# Antibody substitutions against a 2Fe-2S ferredoxin-type protein

The target is a 2Fe-2S ferredoxin-type domain-containing protein from Pseudomonadota.

Target sequence (residues written without a prefix): MPPLNIVTFEHNGQTIAVEPGTRLIAAARQAGIFITSDCGGAGECGKCFVTIRDAEAPTPLDLRHVPPDRLVDGARLSCQYIVRRDCSVYIPPGKRRLNRFD

Starting antibody Fv (heavy chain H: and light chain L:, each numbered sequentially): VH: QVQLQQSGAELVRPGTSVKVSCKASGYTFTYYEMQWIKQRPGQGLEWIGVISPGEGGADYNANFKGKATLTADKSSSIVYMQLSSLTSDDSAVYFCARNSRPHWDALAYWGQGTTLTVSS VL: DVVMTQTPLSLPVSLGDQASISCSSSQSLTGVNGVSYLHWYLQKPGQSPKLLIYKASNRASGVPDRFSGSGSGTYFTLKISRVEAEDLGVYFCSQDINYLRTFGGGTKLEIK

Predicted complex (target, then binder):
Amino acid sequence: MPPLNIVTFEHNGQTIAVEPGTRLIAAARQAGIFITSDCGGAGECGKCFVTIRDAEAPTPLDLRHVPPDRLVDGARLSCQYIVRRDCSVYIPPGKRRLNRFD
Amino acid sequence: QVQLQQSGAELVRPGTSVKVSCKASGYTFTYYEMQWIKQRPGQGLEWIGVISPGEGGADYNANFKGKATLTADKSSSIVYMQLSSLTSDDSAVYFCARNSRPHWDALAYWGQGTTLTVSS
Amino acid sequence: DVVMTQTPLSLPVSLGDQASISCSSSQSLTGVNGVSYLHWYLQKPGQSPKLLIYKASNRASGVPDRFSGSGSGTYFTLKISRVEAEDLGVYFCSQDINYLRTFGGGTKLEIK
């Protein structure tokens, strides 16, 4: 089995181990962190972007929905971001729900 | 040119509240978080918390939960910090500061500071 | 909490001297990406802090090249190759590897 990737959530220091290929928003959900999203993960609403240290290159959906100033510093749509290695993610206050119904 | 202009010095009585403002200009207000830093003479610097004006939320250092409340007005590009139940320990200079980049990063831009004196 | 310890507390110098300020942390400041989350600020008398060095060794915009930062893990150094009058003030190191940002106690650079 391939080794798990560790996602670190910078706002509280929490970590979660996920299989390679897990979407970042799903990794957050497994850790009990519910990132705001209106489009159910389709990448069309632009509300799920978070900041990732040393983020992988932006996807076409990132380029469309994430403000250009944020892209250069690692902002990516968490619903489209595939965890391929250990990573560290900042989810700003207000973009996290206390539960999935907030 | 990024500028953070803070409200003026405050002299207040113990047990009251005060609201300090930080007006931002020169950048897109909703793209960056705003942080607050406390400096008492001889005590160095303490991080109070962070507000995301674009997302509308705030997080706090545990030492300042219940003491500080951060809010923002997007239409005026102003962040507010309210300090409650004031004591002499709250006498300090308070700075607003913005990250250099729109993530958890170094503080590249600082307001001029607001001196708060809590006196009986 | 990550405790930041600076030495010395006071550093008297003559103009033109080299100065060296040290900062240590109670835990490693190396992130999962290999970056050191350690920053240096200068607070001149009567002013707010100003960012000098970010991520251990990168000079912020407008900072002269006589300032250099180095170090990794738990030990970091700020050097000034030739001290000028405008460099006087209190230097703070700061970490942000974890959410709770903390600062060193400061080093006052002052004229002998």

All structures and outcomes here are computational predictions, untested by experiment.

## Loops near target R53 and K95

What does L:D96T, in CDR-L3, do to the starting antibody?

Prediction: It is predicted to boost binding. The aspartate only grazes R53, whereas L:T96 makes a backbone hydrogen bond to it. H:D105 also gains a salt bridge to R53 and H:E33 a hydrogen bond to Y90, although H:P102 loses its hold on R70 and D73. Threonine may help by settling the loops around R53. This variant becomes the parent sequence, on which further substitutions are made and judged.

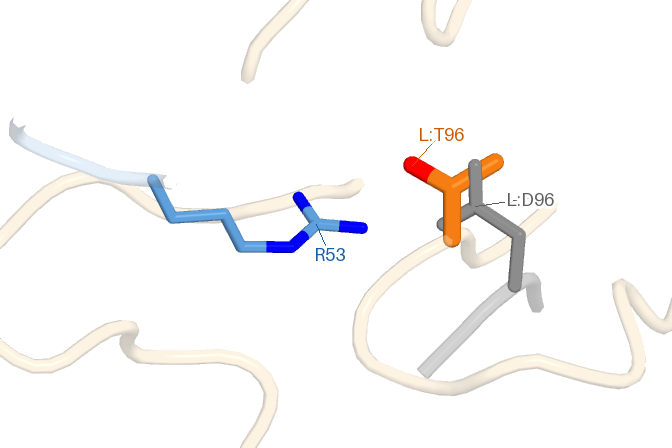
L:D96T beside target R53, with the old side chain in gray, the new one in orange and the target in blue. Only one of the repeated predictions is pictured each time, with dashes for its possible hydrogen bonds; the text goes by what most predictions agree on, which may be fewer bonds.

How does H:N99H, in CDR-H3, compare?

Prediction: Predicted binding is essentially unchanged. Neither asparagine nor histidine touches the target consistently, which may explain the tolerance, though H:E33 loses its hydrogen bond to Y90. The substitution is not kept.

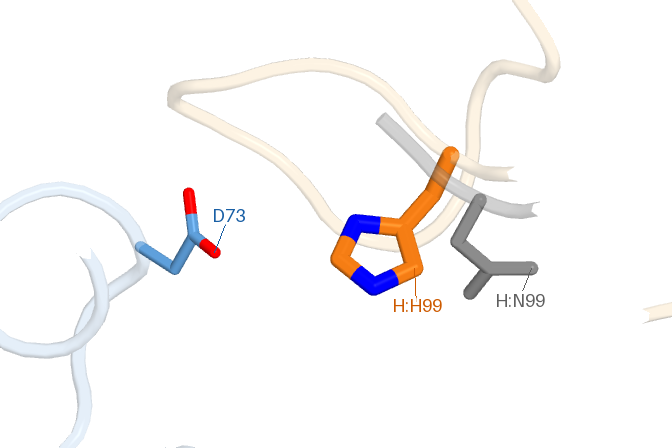
H:N99H shown with target D73.

What happens when H:E55Q in CDR-H2 is paired with L:Y37D in CDR-L1?

Prediction: The variant is predicted to bind more weakly. Glutamine still rests against G94 and K95 but, being neutral, loses the K95 salt bridge. The short L:D37 gives up tyrosine's packing against R53 without pairing with its charge. R53 also loses its bond to L:T96 and lies near the positive L:K55. Either substitution could be responsible, and both are dropped.

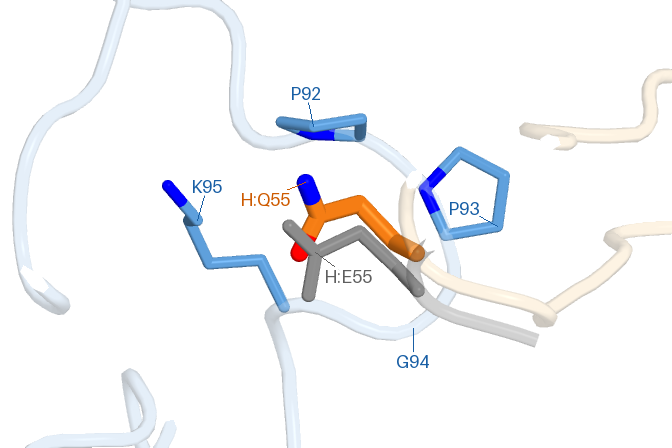
H:E55Q with target P92, P93, G94 and K95.

What comes of combining H:D105G in CDR-H3 with L:V32A in CDR-L1?

Prediction: A predicted loss. Glycine removes the salt bridge to R53. Where valine only brushed D86, L:A32 makes a backbone hydrogen bond to D54, which also gains bonds from L:N33 and L:Y37. These additions may not offset the missing charge pair or a more flexible CDR-H3. The parent sequence stays.

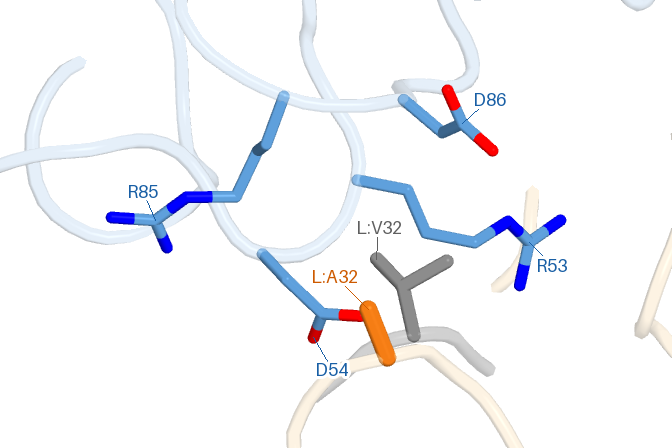
L:V32A with target R53, D54, R85 and D86.

## Contacts near target P93, D73 and S88

What is the effect of H:G57N in CDR-H2?

Prediction: Predicted binding stays about level. Glycine hardly reaches P93 and G94, while asparagine lies against both and hydrogen-bonds to the P93 backbone. H:S52 gains a bond to the G94 backbone, but H:E55 loses its packing and salt bridge with K95. The changes plausibly cancel, and glycine is retained.

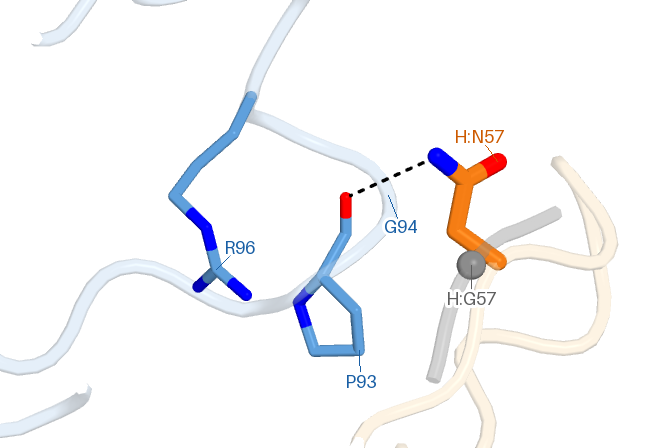
H:G57N with target P93, G94 and R96.

How does CDR-H3 respond to H:P102D?

Prediction: Predicted binding is sharply reduced. Proline makes only glancing contact with V72 and D73, and the variant cannot be placed reliably on the target, so contacts offer no explanation. Proline may hold the loop in shape, or aspartate may be repelled by D73. Proline stays.

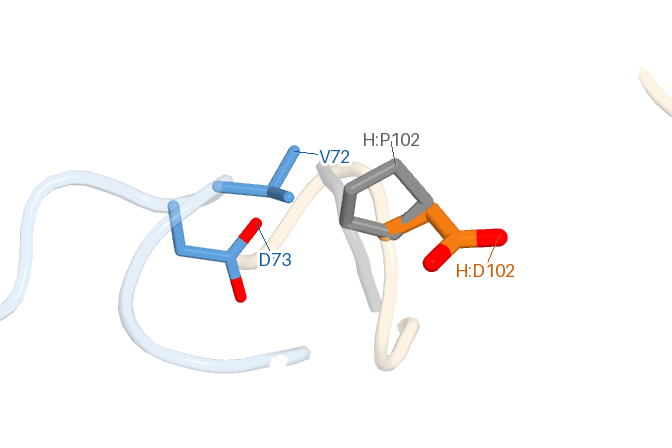
H:P102D overlaid on the parent's pose, with target V72 and D73.

What does L:G31H do in CDR-L1?

Prediction: The antibody is predicted to bind more tightly. Glycine has no lasting contact, whereas histidine lies against R53 and hydrogen-bonds to S88. Its polar ring seems suited to doing both jobs. In CDR-H3, H:H103 gains contact with Y90 and H:W104 with E10 and I52, although the H:D105 salt bridge to R53 is lost. L:G31H joins the parent sequence.

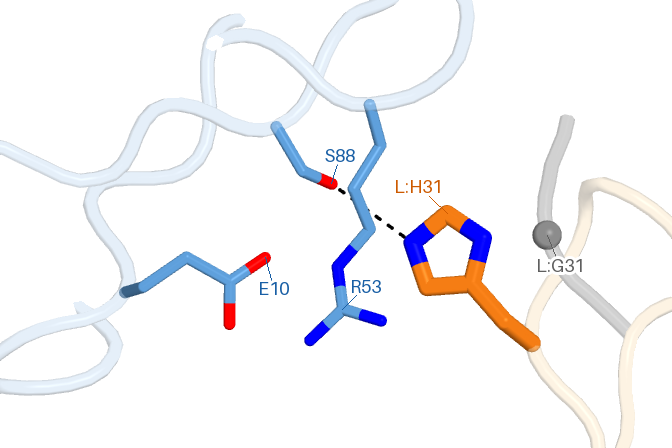
L:G31H with target E10, R53 and S88.

And H:D59Y, in CDR-H2?

Prediction: It is predicted to diminish binding. Aspartate touches P93 and forms a salt bridge with R96. Tyrosine spreads across H11 and Y90 through P93, with hydrogen bonds to R96 and the I91 backbone. The charge pair appears to be worth more than this broader contact, and aspartate is retained.

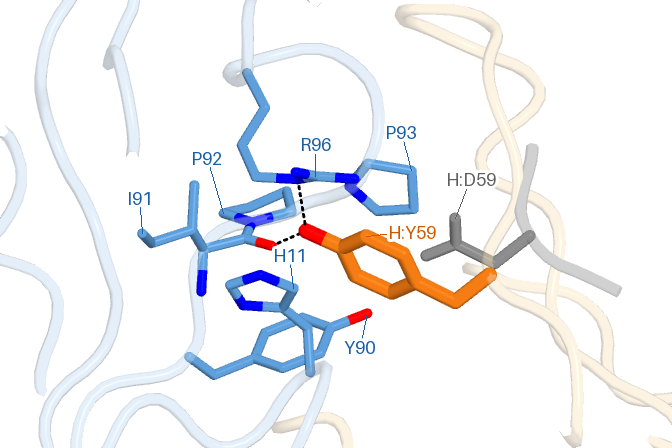
H:D59Y with target H11, Y90, I91, P92, P93 and R96.

## Around the target's R70 helix and Y90 strand

What follows from H:W104Y in CDR-H3 together with L:V32F in CDR-L1?

Prediction: A predicted gain. H:Y104 keeps tryptophan's contacts with T51 and Y90 but trades E10, I52 and R53 for R70 and D73. L:F32 reaches D86 and C87, where valine had no stable contact. H:Y32 now meets R70 and H:S52 bonds to the G94 backbone, while H:E55 lets go of K95. Either new ring could account for the gain, and both enter the parent sequence.

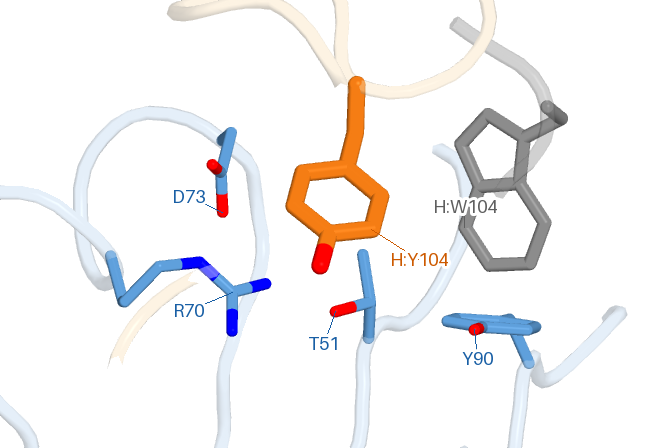
H:W104Y with target T51, R70, D73 and Y90, the earlier binder overlaid on the variant's pose.

How do H:S52D in CDR-H2 and H:D105N in CDR-H3 fare together?

Prediction: Predicted binding is reduced. H:D52 keeps serine's bond to the G94 backbone and adds packing from P92 to G94. Asparagine, however, cannot maintain the H:D105 salt bridge to R53, which is present again in the current parent. Contacts of H:R101 with V72 and H:Y104 with R70 also disappear. The lost charge is a plausible cause, though it is not tested alone. Neither substitution is kept.

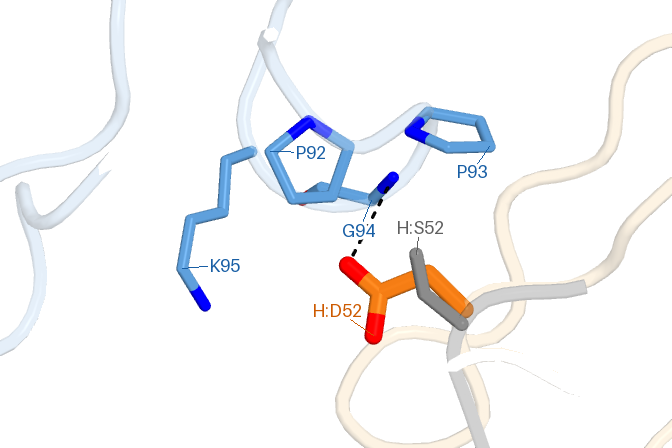
H:S52D with target P92, P93, G94 and K95.

What about H:Y31E in CDR-H1 with L:Y99L in CDR-L3?

Prediction: The pair brings a large predicted loss. H:Y31 lies against P67 and R70, with a backbone hydrogen bond to R70, and glutamate holds none of these contacts. L:Y99 covers E10, H11 and Y90, but leucine reaches only H11. The antibody shifts, and H:Y32 and H:Y104 also lose R70. One or both of the replaced rings probably help anchor the pose, and both are retained.

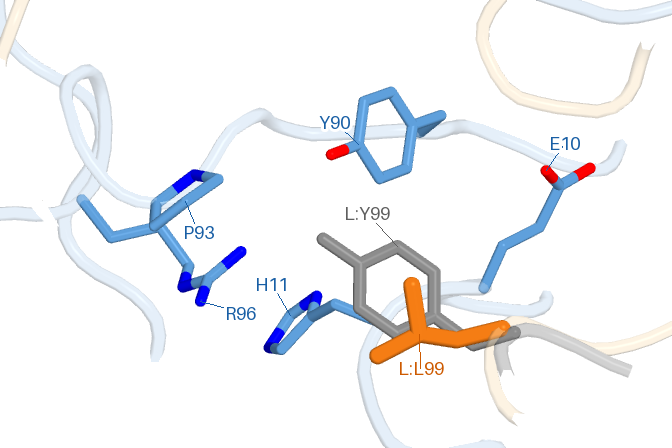
L:Y99L with target E10, H11, Y90, P93 and R96.

What do the neighbouring substitutions H:Y104F and H:D105G do in CDR-H3?

Prediction: They are predicted to diminish binding. Without the hydroxyl, the ring keeps T51 and Y90 but leaves R70 and D73 for E10 and R53, much as tryptophan sat. Glycine again removes the R53 salt bridge, and H:Y32 loses R70. The hydroxyl may favor the polar helix surface, but its effect cannot be separated from that of the charge. The parent sequence stands.

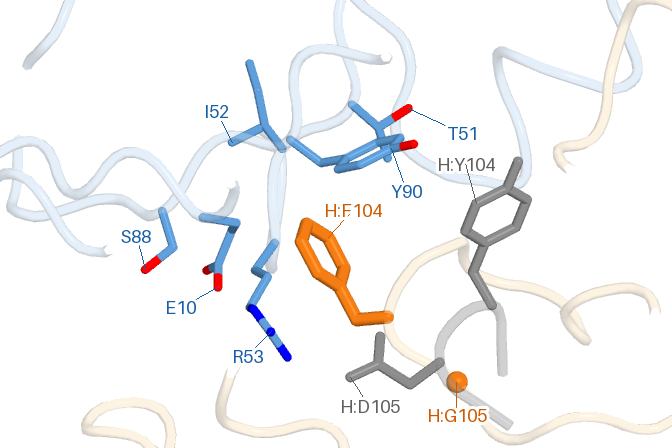
H:Y104F and H:D105G with target E10, T51, I52, R53, S88 and Y90, the parent overlaid on the variant's pose.

What results from H:R101L in CDR-H3 plus L:Y99R in CDR-L3?

Prediction: This variant is predicted to bind more weakly. H:R101 touches V72 and forms a salt bridge with D69; leucine touches D69 and D73 but offers these acids no charge. L:R99 gains a salt bridge to E10, yet loses H11 and brings positive charge close to R53. Either the lost pairing or that repulsion could outweigh the new bridge. Both substitutions are set aside.

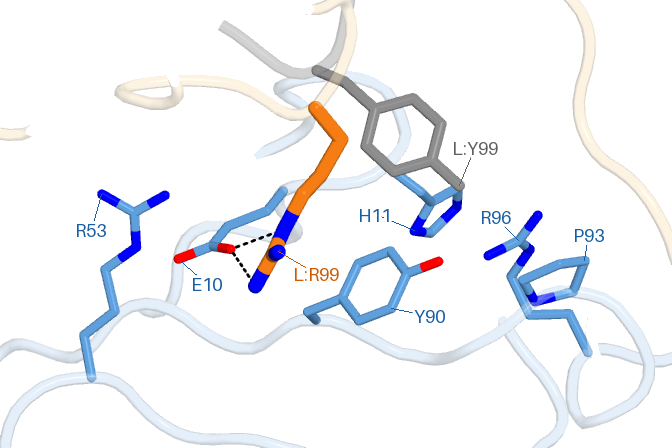
L:Y99R with target E10, H11, R53 and Y90.

## The heavy-chain loops and CDR-L1

How does H:D59N in CDR-H2 fare alongside L:Y37R in CDR-L1?

Prediction: Predicted binding is greatly reduced. No dependable pose emerges, so the new contacts are unknown. Asparagine removes the charge that pairs with R96, and arginine replaces a ring lying against R53 with a like charge. Either could be harmful, and neither is carried forward.

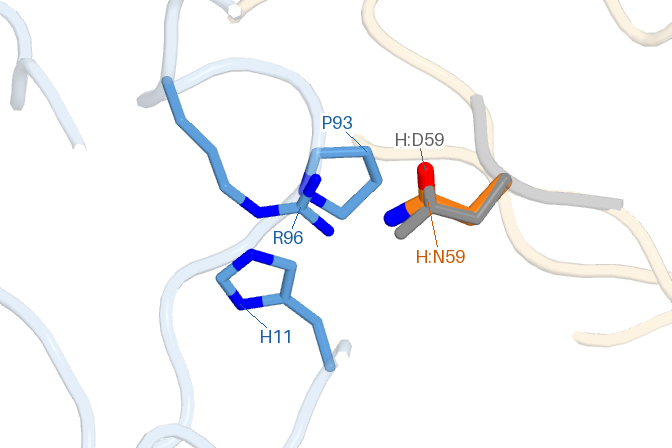
H:D59N overlaid on the parent's pose, with target H11, P93 and R96.

What does H:Y31F change in CDR-H1?

Prediction: There is no clear predicted gain or loss. Phenylalanine preserves the P67 contact and the backbone hydrogen bond to R70, though it no longer packs against R70. The hydroxyl therefore seems dispensable here. The parent sequence keeps tyrosine.

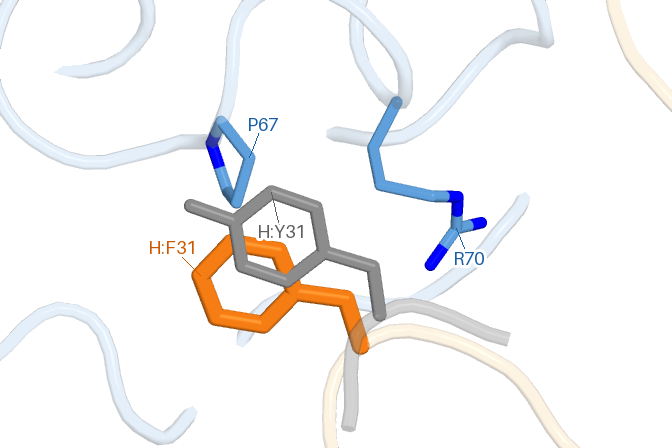
H:Y31F with target P67 and R70.

How does H:R101K, in CDR-H3, compare with the parent sequence?

Prediction: It gives a predicted loss. Lysine still touches D69 but loses both the salt bridge and the V72 contact, as leucine did. Positive charge alone seems insufficient; arginine's reach and broad guanidinium group may be what let it engage both residues. Arginine stays.

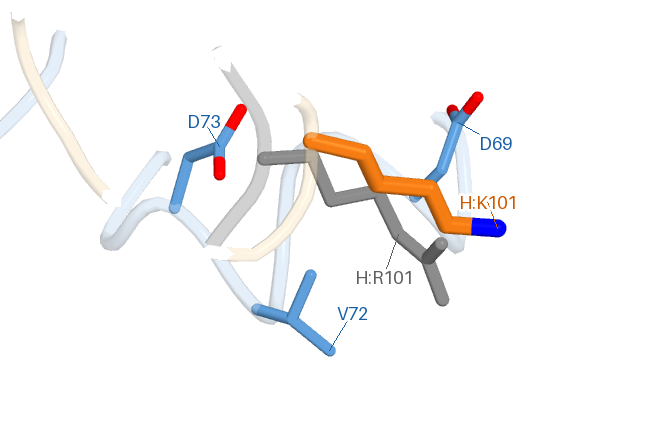
H:R101K with target D69, V72 and D73.

What happens with H:D59V in CDR-H2?

Prediction: The antibody is predicted to bind far more weakly. Its placement is too uncertain to read contacts from, but valine cannot replace aspartate's salt bridge to R96. Tyrosine and asparagine also lack that charge, and tyrosine's extra contacts may explain its milder loss. Aspartate remains.

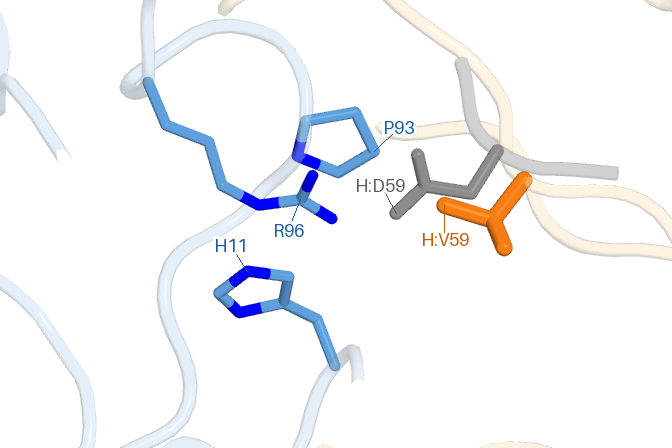
H:D59V overlaid on the parent's pose, with target H11, P93 and R96.

What is the effect of H:S52R in CDR-H2 with L:F32Y in CDR-L1?

Prediction: They are predicted to diminish binding severely. In the parent, serine bonds to the G94 backbone and phenylalanine rests on D86 and C87; the variant has no trustworthy pose to compare. Arginine may be too bulky or be repelled by K95 and R96, but the added hydroxyl cannot be ruled out. Neither substitution is adopted.

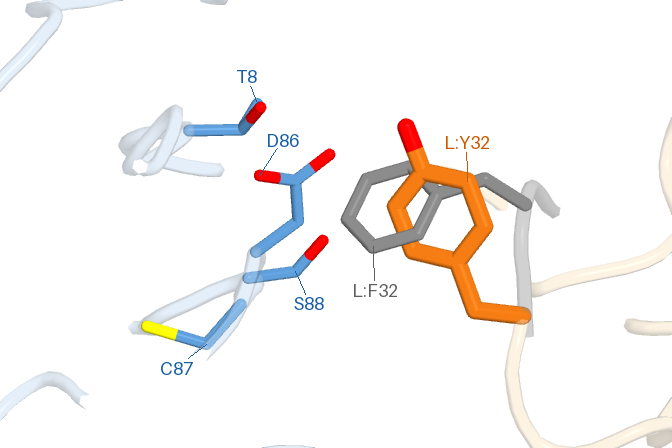
L:F32Y overlaid on the parent's pose, with target T8, D86, C87 and S88.

## The whole interface

The best design carries L:D96T, L:G31H, L:V32F and H:W104Y. It is predicted to bind far more tightly than the starting antibody, with a confidently modelled interface.

Final sequence: VH: QVQLQQSGAELVRPGTSVKVSCKASGYTFTYYEMQWIKQRPGQGLEWIGVISPGEGGADYNANFKGKATLTADKSSSIVYMQLSSLTSDDSAVYFCARNSRPHYDALAYWGQGTTLTVSS VL: DVVMTQTPLSLPVSLGDQASISCSSSQSLTHFNGVSYLHWYLQKPGQSPKLLIYKASNRASGVPDRFSGSGSGTYFTLKISRVEAEDLGVYFCSQTINYLRTFGGGTKLEIK

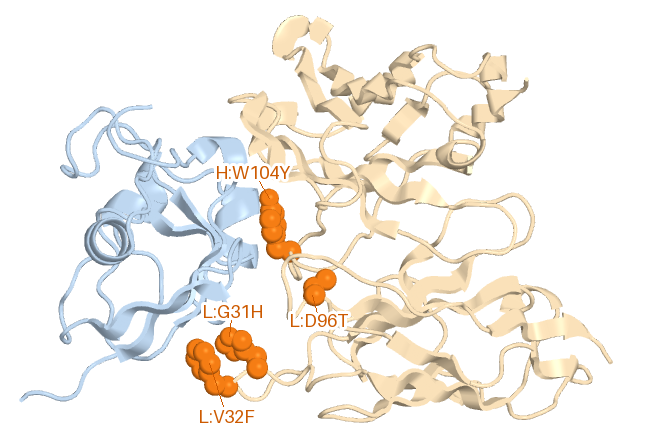
The final complex, with the target in pale blue, the antibody in pale orange and side chains that differ from the start as orange spheres.

What does this target want from a binder?

The predictions favor well-placed charge pairs: H:D59 against R96, and arginine rather than lysine at H:101 against D69. H:D105 against R53 also seems worth keeping, although it is only ever replaced alongside another substitution.

Around R53, they favor threonine at L:96 and histidine at L:31, each supported by a single substitution. Aromatic rings carry much of the remaining interface: tyrosine or phenylalanine at H:31 on P67, H:Y104 between the R70 helix and Y90, L:F32 on D86 and C87, L:Y37 on R53, and L:Y99 across E10, H11 and Y90. Evidence for these rings comes mostly from paired substitutions, so their individual shares are uncertain.

The predictions argue against neutralizing H:D59 or replacing H:P102 with aspartate and, less certainly, against charged residues at H:31, H:52, L:37 and L:99. Added contact is not enough by itself: several variants gain packing or hydrogen bonds while giving up a salt bridge, and are predicted to bind no better.